A site made of small alanines and a few larger nonpolar side chains, set among charged and polar residues, poses a mixed chemical problem: a binder has to cover the nonpolar surface while leaving the polar groups either paired or in water. The site here was a largely helical surface of the dual-action ribosomal maturation protein DarP from a Gammaproteobacteria bacterium. All structures and outcomes below were predicted by computer, and none was tested experimentally.

Target sequence: MSEPDDQQLPEPSKTQRKRDMAELRALGEQLAGLSPQDLEELADERLRVAALEYRRIRKGNAKKRQLQFIGKLLRSADIDAVRSLIERKDASKLAHKTAFHQLERWRTLLLEDFGAGVSAIADVYPAVDRQQLRTLTRQAVREVEQGSEDRRHYRRLFQFLRELAESAESTDQSAGNTGAG

Starting minibinder: MSKAEKILLELLEKLQSLDSKEEKKKAIKEFVKENGNGDSPEDQAIINSYEVFEPGIKSFIEELKKKQ

The predicted pose of the binder on its target:
Amino acid sequence: MSEPDDQQLPEPSKTQRKRDMAELRALGEQLAGLSPQDLEELADERLRVAALEYRRIRKGNAKKRQLQFIGKLLRSADIDAVRSLIERKDASKLAHKTAFHQLERWRTLLLEDFGAGVSAIADVYPAVDRQQLRTLTRQAVREVEQGSEDRRHYRRLFQFLRELAESAESTDQSAGNTGAG
Amino acid sequence: MSKAEKILLELLEKLQSLDSKEEKKKAIKEFVKENGNGDSPEDQAIINSYEVFEPGIKSFIEELKKKQ
Repeated sequence: MSEPDDQQLPEPSKTQRKRDMAELRALGEQLAGLSPQDLEELADERLRVAALEYRRIRKGNAKKRQLQFIGKLLRSADIDAVRSLIERKDASKLAHKTAFHQLERWRTLLLEDFGAGVSAIADVYPAVDRQQLRTLTRQAVREVEQGSEDRRHYRRLFQFLRELAESAESTDQSAGNTGAG
Repeated sequence: MSKAEKILLELLEKLQSLDSKEEKKKAIKEFVKENGNGDSPEDQAIINSYEVFEPGIKSFIEELKKKQ
């Protein structure tokens, strides 16, 4: 019973441990990237304080050491709770990206097929200024056709779409905000 | 599909089941409360641009499905 050397071998393989440590380090990097407001939702005080300190540290070896410390804390933390927090914040960031990407898609469609682009945008924003949209789109098309490296009008078209989206929300907010009067 | 992507799919399905802009705005406010924090400029921009999210998420999900 006490003779077998193999009694001490049920531990995870060296390769498995290396992968587990890599996963915790990656999780630590994601956690360290959260804003102070997001970190306030983290119940684990030691992780929260360590992540907040990471944000205060300027670049260099001290910052790398702090990240390693966060990784160590993660070994004894509720990993599912940490992952859940990160995944929710990732969902919020992804939602923002999809909205931005939709405005870019409309811009591309306007340049490729103005009528289809106007129709798609008007389905969401029926009051859009179609004449201004046409003017901005024509300017951006000429920019591309002329081979201009300055994409000023291409950017102006996106700015217009962004302002359109924000203006529609202001109208909705105005309807609900009596204090502005 | 990642967990974040599944959360967005669930939001899309909820938005598609709603008939009014008021209900859709409320659903996006709830999404931000649950998944964001509501106080950051980024989260406020999500709420302010709520009408673009349904078509944006739909296009994103459609592109994601084409890769499968």

The binder had 68 residues, so all higher numbers belong to the target; lower-numbered target residues are identified as such. In the starting model, binder helices 1 and 2 lay against the stretch from E87 to A95, the following loop reached K89 and target Q37 and D38, and helix 3 met residues from L94 to W106, along with Y125. Each candidate carried one replacement in the reference, the best binder up to that point.

With A4Y, the binder was predicted to bind much more weakly than the starting design. A4, in helix 1, had nestled against target D90 and A91. The candidate could not be placed reliably on the target, so the tyrosine's contacts were unknown, but its ring was probably too large for the space a methyl group had occupied.

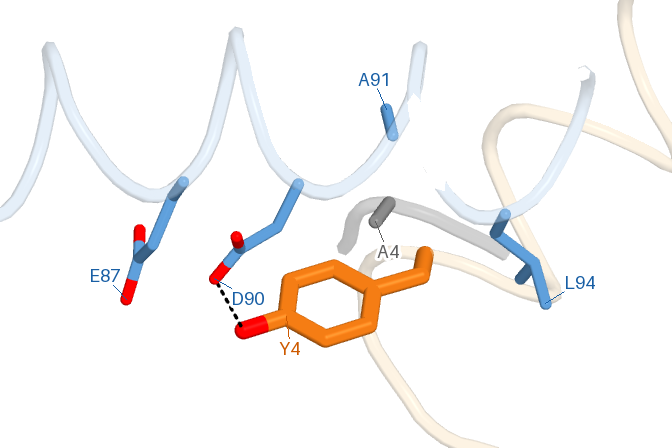
A4Y near target E87, D90, A91 and L94, with the old side chain in gray, the new one in orange and target residues in blue. Only one of the repeated predictions is pictured each time, with dashes for its possible hydrogen bonds; a bond that most other predictions lack is treated as absent in the text.

The E51P candidate was predicted to bind more tightly and became the reference. In helix 3, the glutamate had rested against target Y125; proline kept that contact and added A168. A compact, uncharged ring plausibly suited these aromatic and methyl surfaces better than a carboxylate, which is costly to withdraw from water. Proline may also have steadied the local backbone.

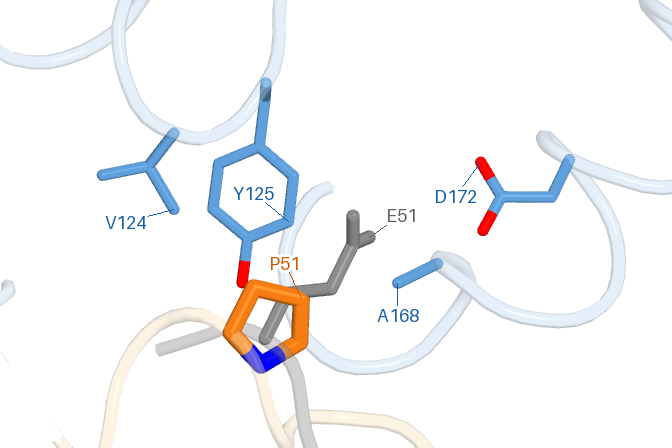
E51P with target V124, Y125, A168 and D172.

N35Q weakened predicted binding. The asparagine in helix 2 had leaned on target R88, whereas glutamine only grazed R88, K89, A91 and S92. The neighbouring binder G36 also lost its backbone hydrogen bond to K89. Since the amide was retained, the extra methylene probably spoiled the fit where the helix gave way to the loop.

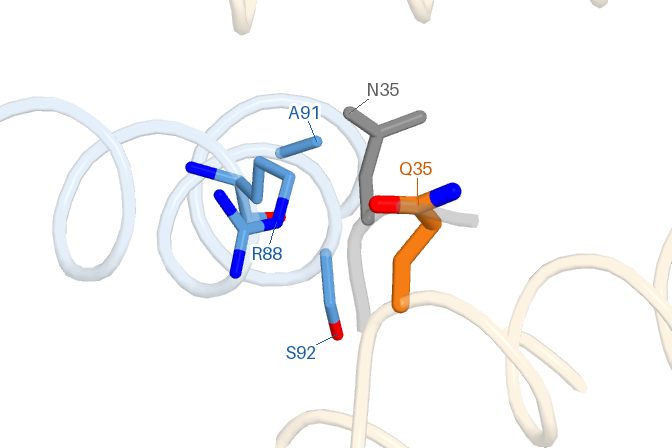
N35Q beside target R88, A91 and S92.

Predicted binding was about the same after F53L. The phenylalanine in helix 3 had covered target A95 and A99, and leucine reached only A95. Hydrogen bonds appeared elsewhere, from binder D43 to S92 and from binder Y50 to D172, and may have offset the smaller nonpolar contact. The reference kept F53.

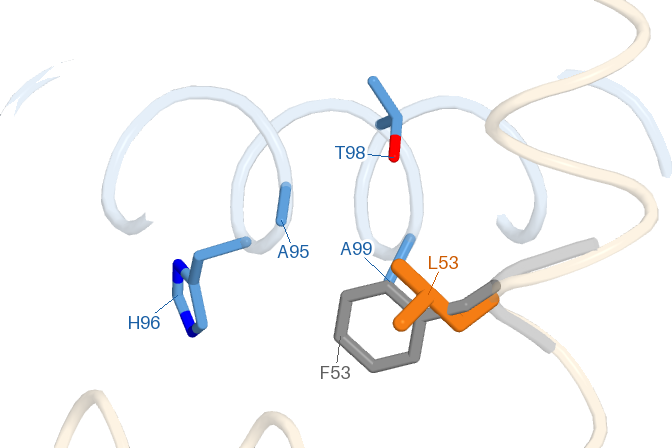
F53L facing target A95, H96, T98 and A99.

The candidate bearing A4H was predicted to bind far more weakly. Histidine retained the alanine's contacts with target D90 and A91 and added L94, while binder Y50 gained E169 and binder F53 gained H96. The added contacts did not explain the decline. Taken with A4Y, the result suggested that a bulky ring at this position prevented helix 1 from seating comfortably.

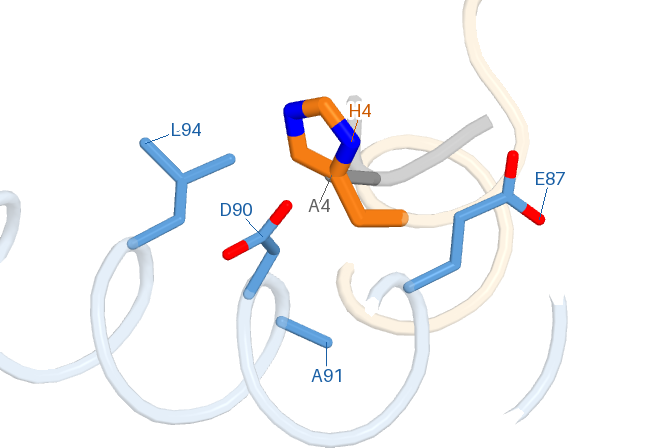
A4H among target E87, D90, A91 and L94.

G56A left predicted affinity essentially unchanged. The glycine in helix 3 had formed a backbone hydrogen bond to target R105; alanine instead lay against T98 and Q102. Exchanging a polar interaction for a little more covered surface appeared to be an even trade, and the replacement was not carried forward.

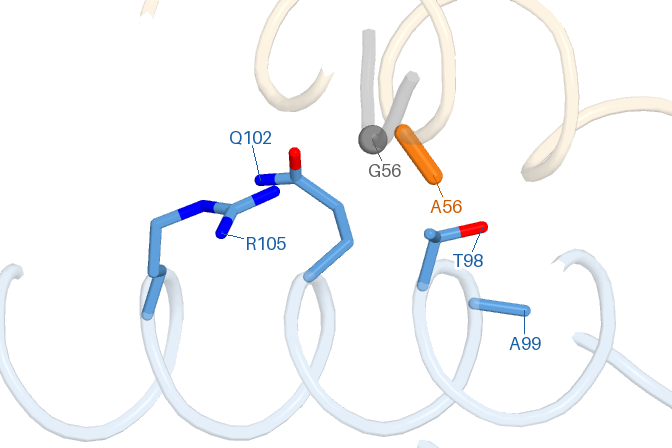
G56A with target T98, A99, Q102 and R105.

For N35A, the prediction was weaker binding. Alanine still touched target R88, and its backbone bonded to K89, but the bond from binder G36 to K89 disappeared. Farther away, binder P51 lost A168 and binder V52 gained Y125. Both a longer and a shorter side chain had now cost the G36 bond, suggesting that asparagine helped set the shape of this turn.

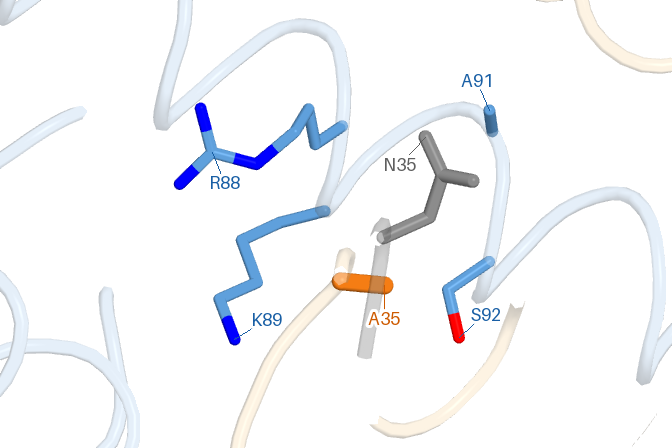
N35A near target R88, K89, A91 and S92.

I7Y gave a candidate expected to bind more weakly. Isoleucine and tyrosine both met target A91 from helix 1, so the contacts offered no explanation. An aliphatic side chain may simply have fitted beside that alanine better than a longer, hydroxyl-bearing ring.

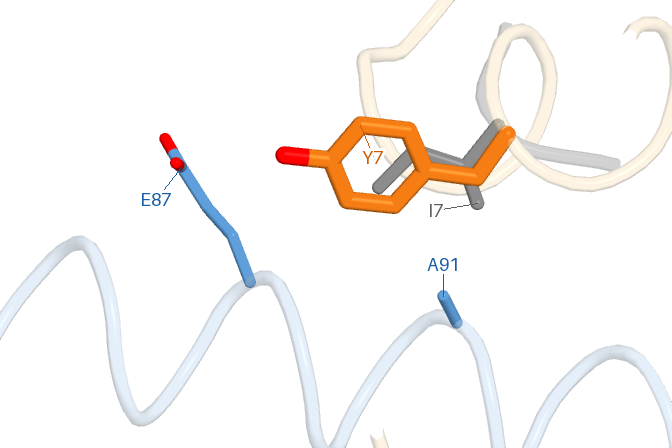
I7Y beside target E87 and A91.

The S49T candidate was predicted to bind about as tightly as the reference. Serine, in helix 3, had touched target A165 and hydrogen-bonded to its backbone. Threonine lacked that bond but contacted both A165 and E166, and binder V52 gained Y125. The broader contact seemed to balance the missing bond, and S49 was retained.

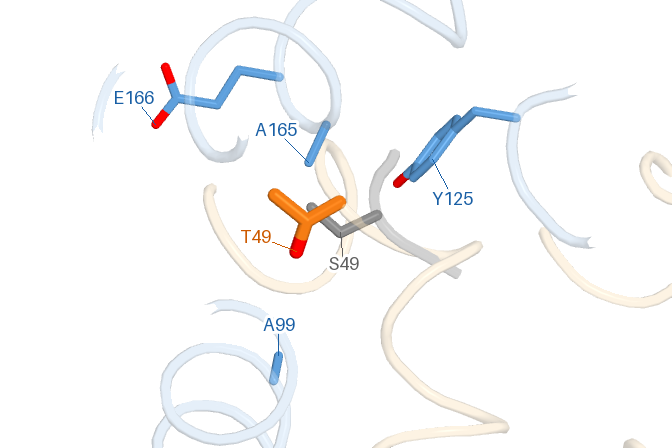
S49T with target A99, Y125, A165 and E166.

F60Y made no appreciable difference to modelled binding. Either ring at this helix 3 position lay across target L94 and T98, and the candidate added a contact between binder P55 and Q102. The shared aromatic ring apparently did the work, with the hydroxyl merely tolerated. Phenylalanine stayed in the reference.

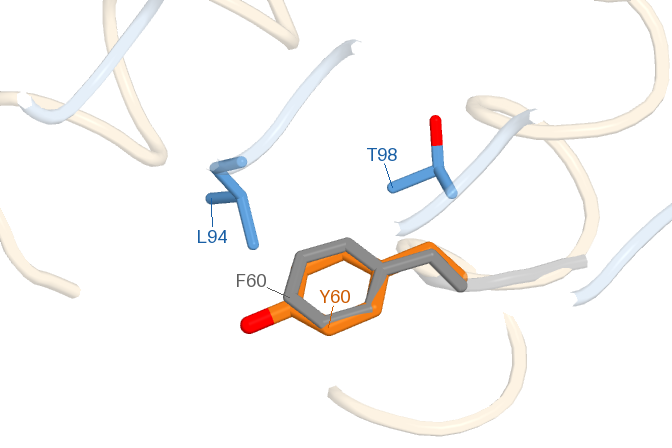
F60Y against target L94 and T98.

Much weaker binding was predicted for S59Y. Like the serine, tyrosine contacted target R105, but contacts shifted along helix 3. Binder I46 gained A95 and binder F60 gained H101 and Q102, while binder S49 lost A165 and P51 lost both Y125 and A168. The large ring may have tilted the helix, lifting the segment around the proline off the target.

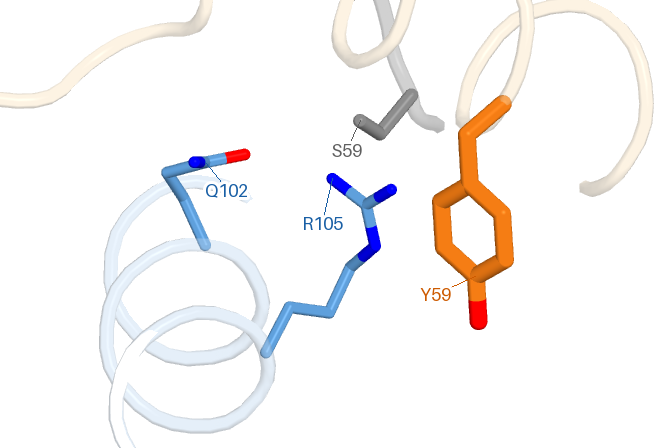
S59Y near target Q102 and R105.

After E5D, the binder was predicted to bind far more weakly. Both acids only brushed target L94, so direct contact did not account for the result. Binder E34 lost its backbone bond to R88, S49 lost A165 and P51 lost Y125. A new salt bridge from binder K25 to D172, and contacts of P51 with V124 and F53 with T98, did not compensate. Aspartate favors helices less than glutamate and may have disturbed helix 1, altering how the whole binder sat.

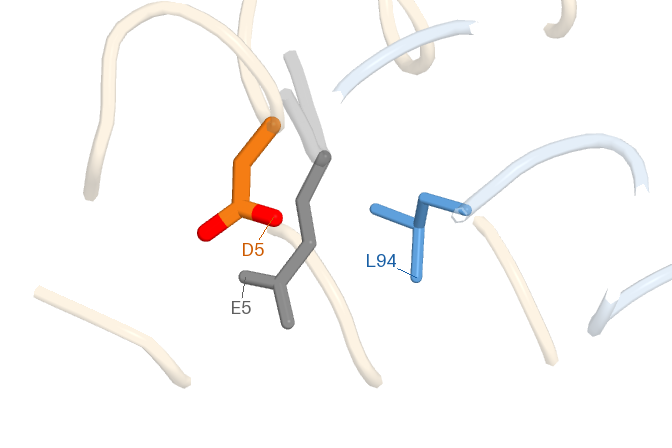
E5D beside target L94.

F31N sharply reduced predicted affinity. From helix 2, the phenylalanine had spanned target A91, S92 and A95, whose short side chains leave room for a broad ring. No dependable binding arrangement emerged for the candidate. A small polar amide presumably could not replace that nonpolar cover, and the binder's own core may also have suffered.

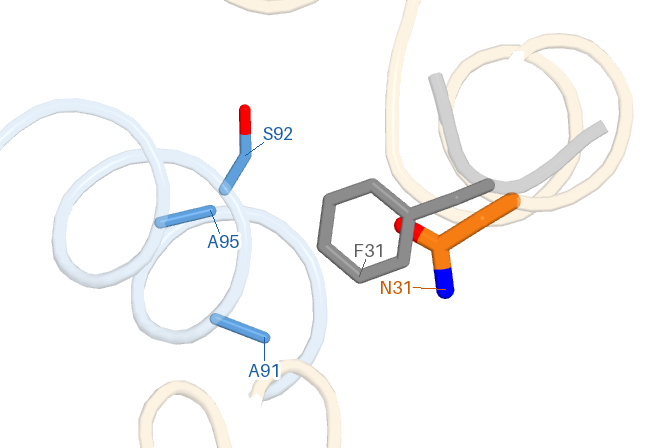
F31N, overlaid on the pose of the reference, with target A91, S92 and A95.

The S40Y replacement was predicted to make the binder hold more weakly. The loop serine had scarcely reached target Q37, whereas tyrosine rested against it and hydrogen-bonded to target E40. Elsewhere, binder V52 gained Y125 and P51 lost A168. The new polar contact may have been worth little in competition with water, although the contacts did not clearly explain the decline.

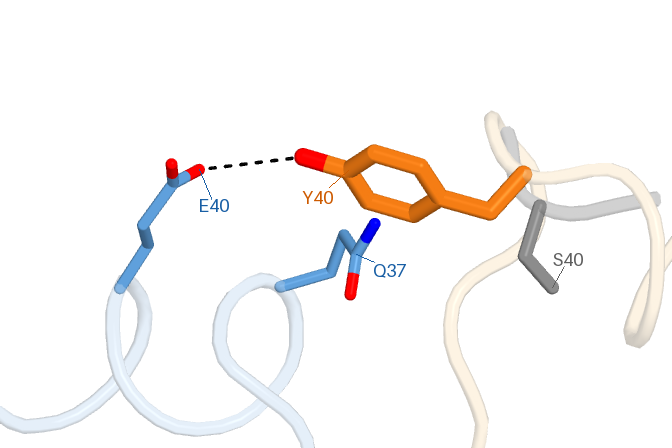
S40Y with target Q37 and E40.

Modelled binding was weaker with N37I. In the reference, this loop asparagine lay against target Q37; isoleucine met target D38 instead, and binder P51 again lost A168. A branched hydrocarbon was probably a poor partner for a carboxylate, and it may also have resisted loop conformations that asparagine adopts readily.

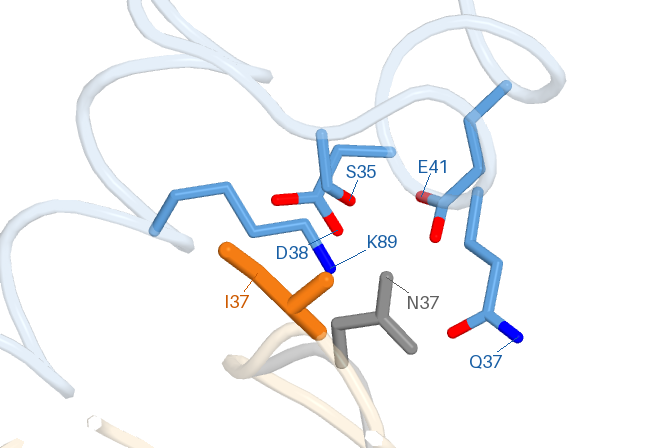
N37I among target S35, Q37, D38, E41 and K89.

The Y50K candidate was predicted to bind much more weakly. The tyrosine in helix 3 had made only glancing contact with target D172, and lysine found no lasting partner despite the acidic residues nearby. Its binder neighbours S49 and P51 lost A165 and A168, respectively. Tyrosine therefore seemed to matter mainly by keeping this segment in position.

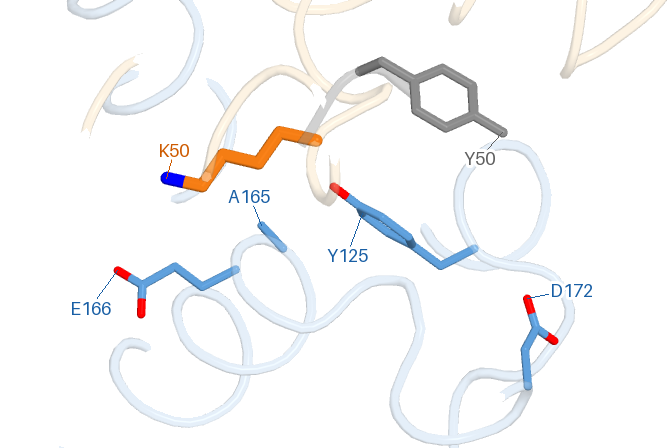
Y50K near target Y125, A165, E166 and D172.

With I46L, the binder was predicted to bind more tightly, and this candidate, which also carried P51, became the reference. Isoleucine in helix 3 had contacted target H96; leucine reached A95 as well. Binder D43 gained a hydrogen bond to H96, A45 met E166, and N48 bonded to the E166 backbone, although P51 lost A168 and V52 lost A99. Leucine branches farther from the backbone and is more at home in a helix, which may have let helix 3 settle more favorably.

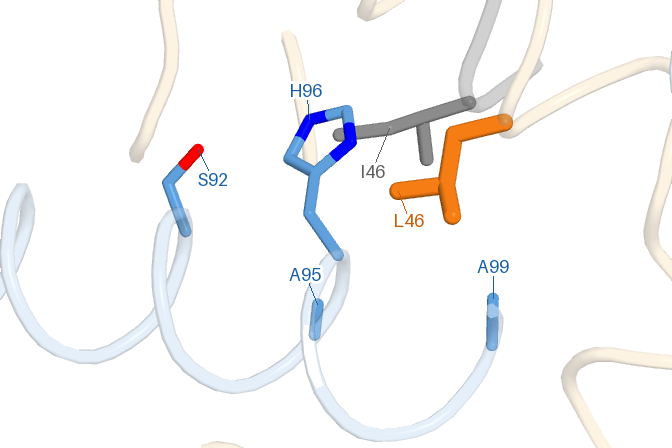
I46L facing target S92, A95, H96 and A99.

Y50W lowered predicted affinity relative to the new reference. The tyrosine there lay against target T171, whereas tryptophan touched E169 and hydrogen-bonded to it. Binder K25 gained a salt bridge to E169 and V52 regained A99, but N48 lost both A168 and its backbone bond to T171, and V52 lost A165. As with lysine, replacing the tyrosine appeared to unsettle the contacts of its neighbours.

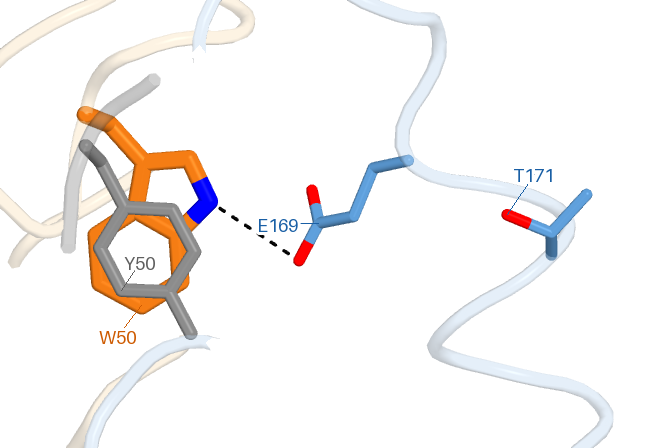
Y50W beside target E169 and T171.

The best design overall was I46L/E51P. It was predicted to bind much more tightly than the starting design, and its interface was modelled with confidence.

Final minibinder: MSKAEKILLELLEKLQSLDSKEEKKKAIKEFVKENGNGDSPEDQALINSYPVFEPGIKSFIEELKKKQ

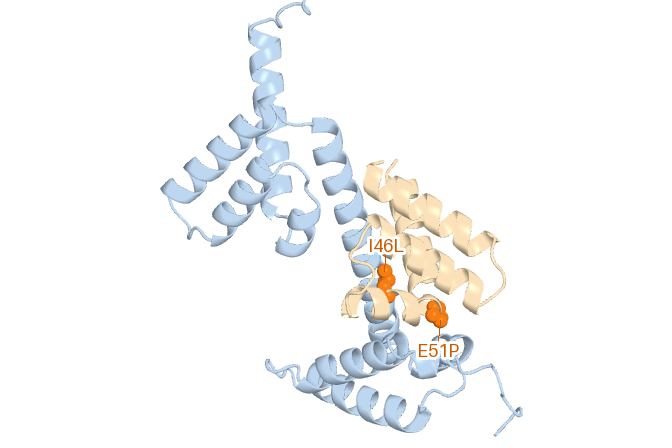
The final complex, with the target in pale blue, the binder in pale orange and the side chains of L46 and P51 as orange spheres.

Taken together, the predictions favored close nonpolar cover of the target helix bearing A91, L94, A95 and A99. On the binder, this meant a small residue at position 4, aliphatic I7 and L8, a broad hydrophobic ring at 31 and leucine at 46. Position 53 accepted phenylalanine or leucine, and position 60 phenylalanine or tyrosine. A second patch joined binder P51 and V52 to the target surface around W106, V124 and Y125, with proline preferred to glutamate at 51 and tyrosine to lysine or tryptophan at 50. Hydrogen bonds bordered these patches, linking the backbone of binder E34 and G36 to R88 and K89, binder D43 to H96, and binder K21, N48 and S49 to the stretch from A165 to T171.

The predictions disfavored bulky rings at binder positions 4, 7, 40 and 59, a small polar residue at 31, aspartate at 5, and the replacements tried for the asparagines at 35 and 37. Extra contacts alone were a poor guide, and both predicted gains came from compact nonpolar side chains that extended a contact already present.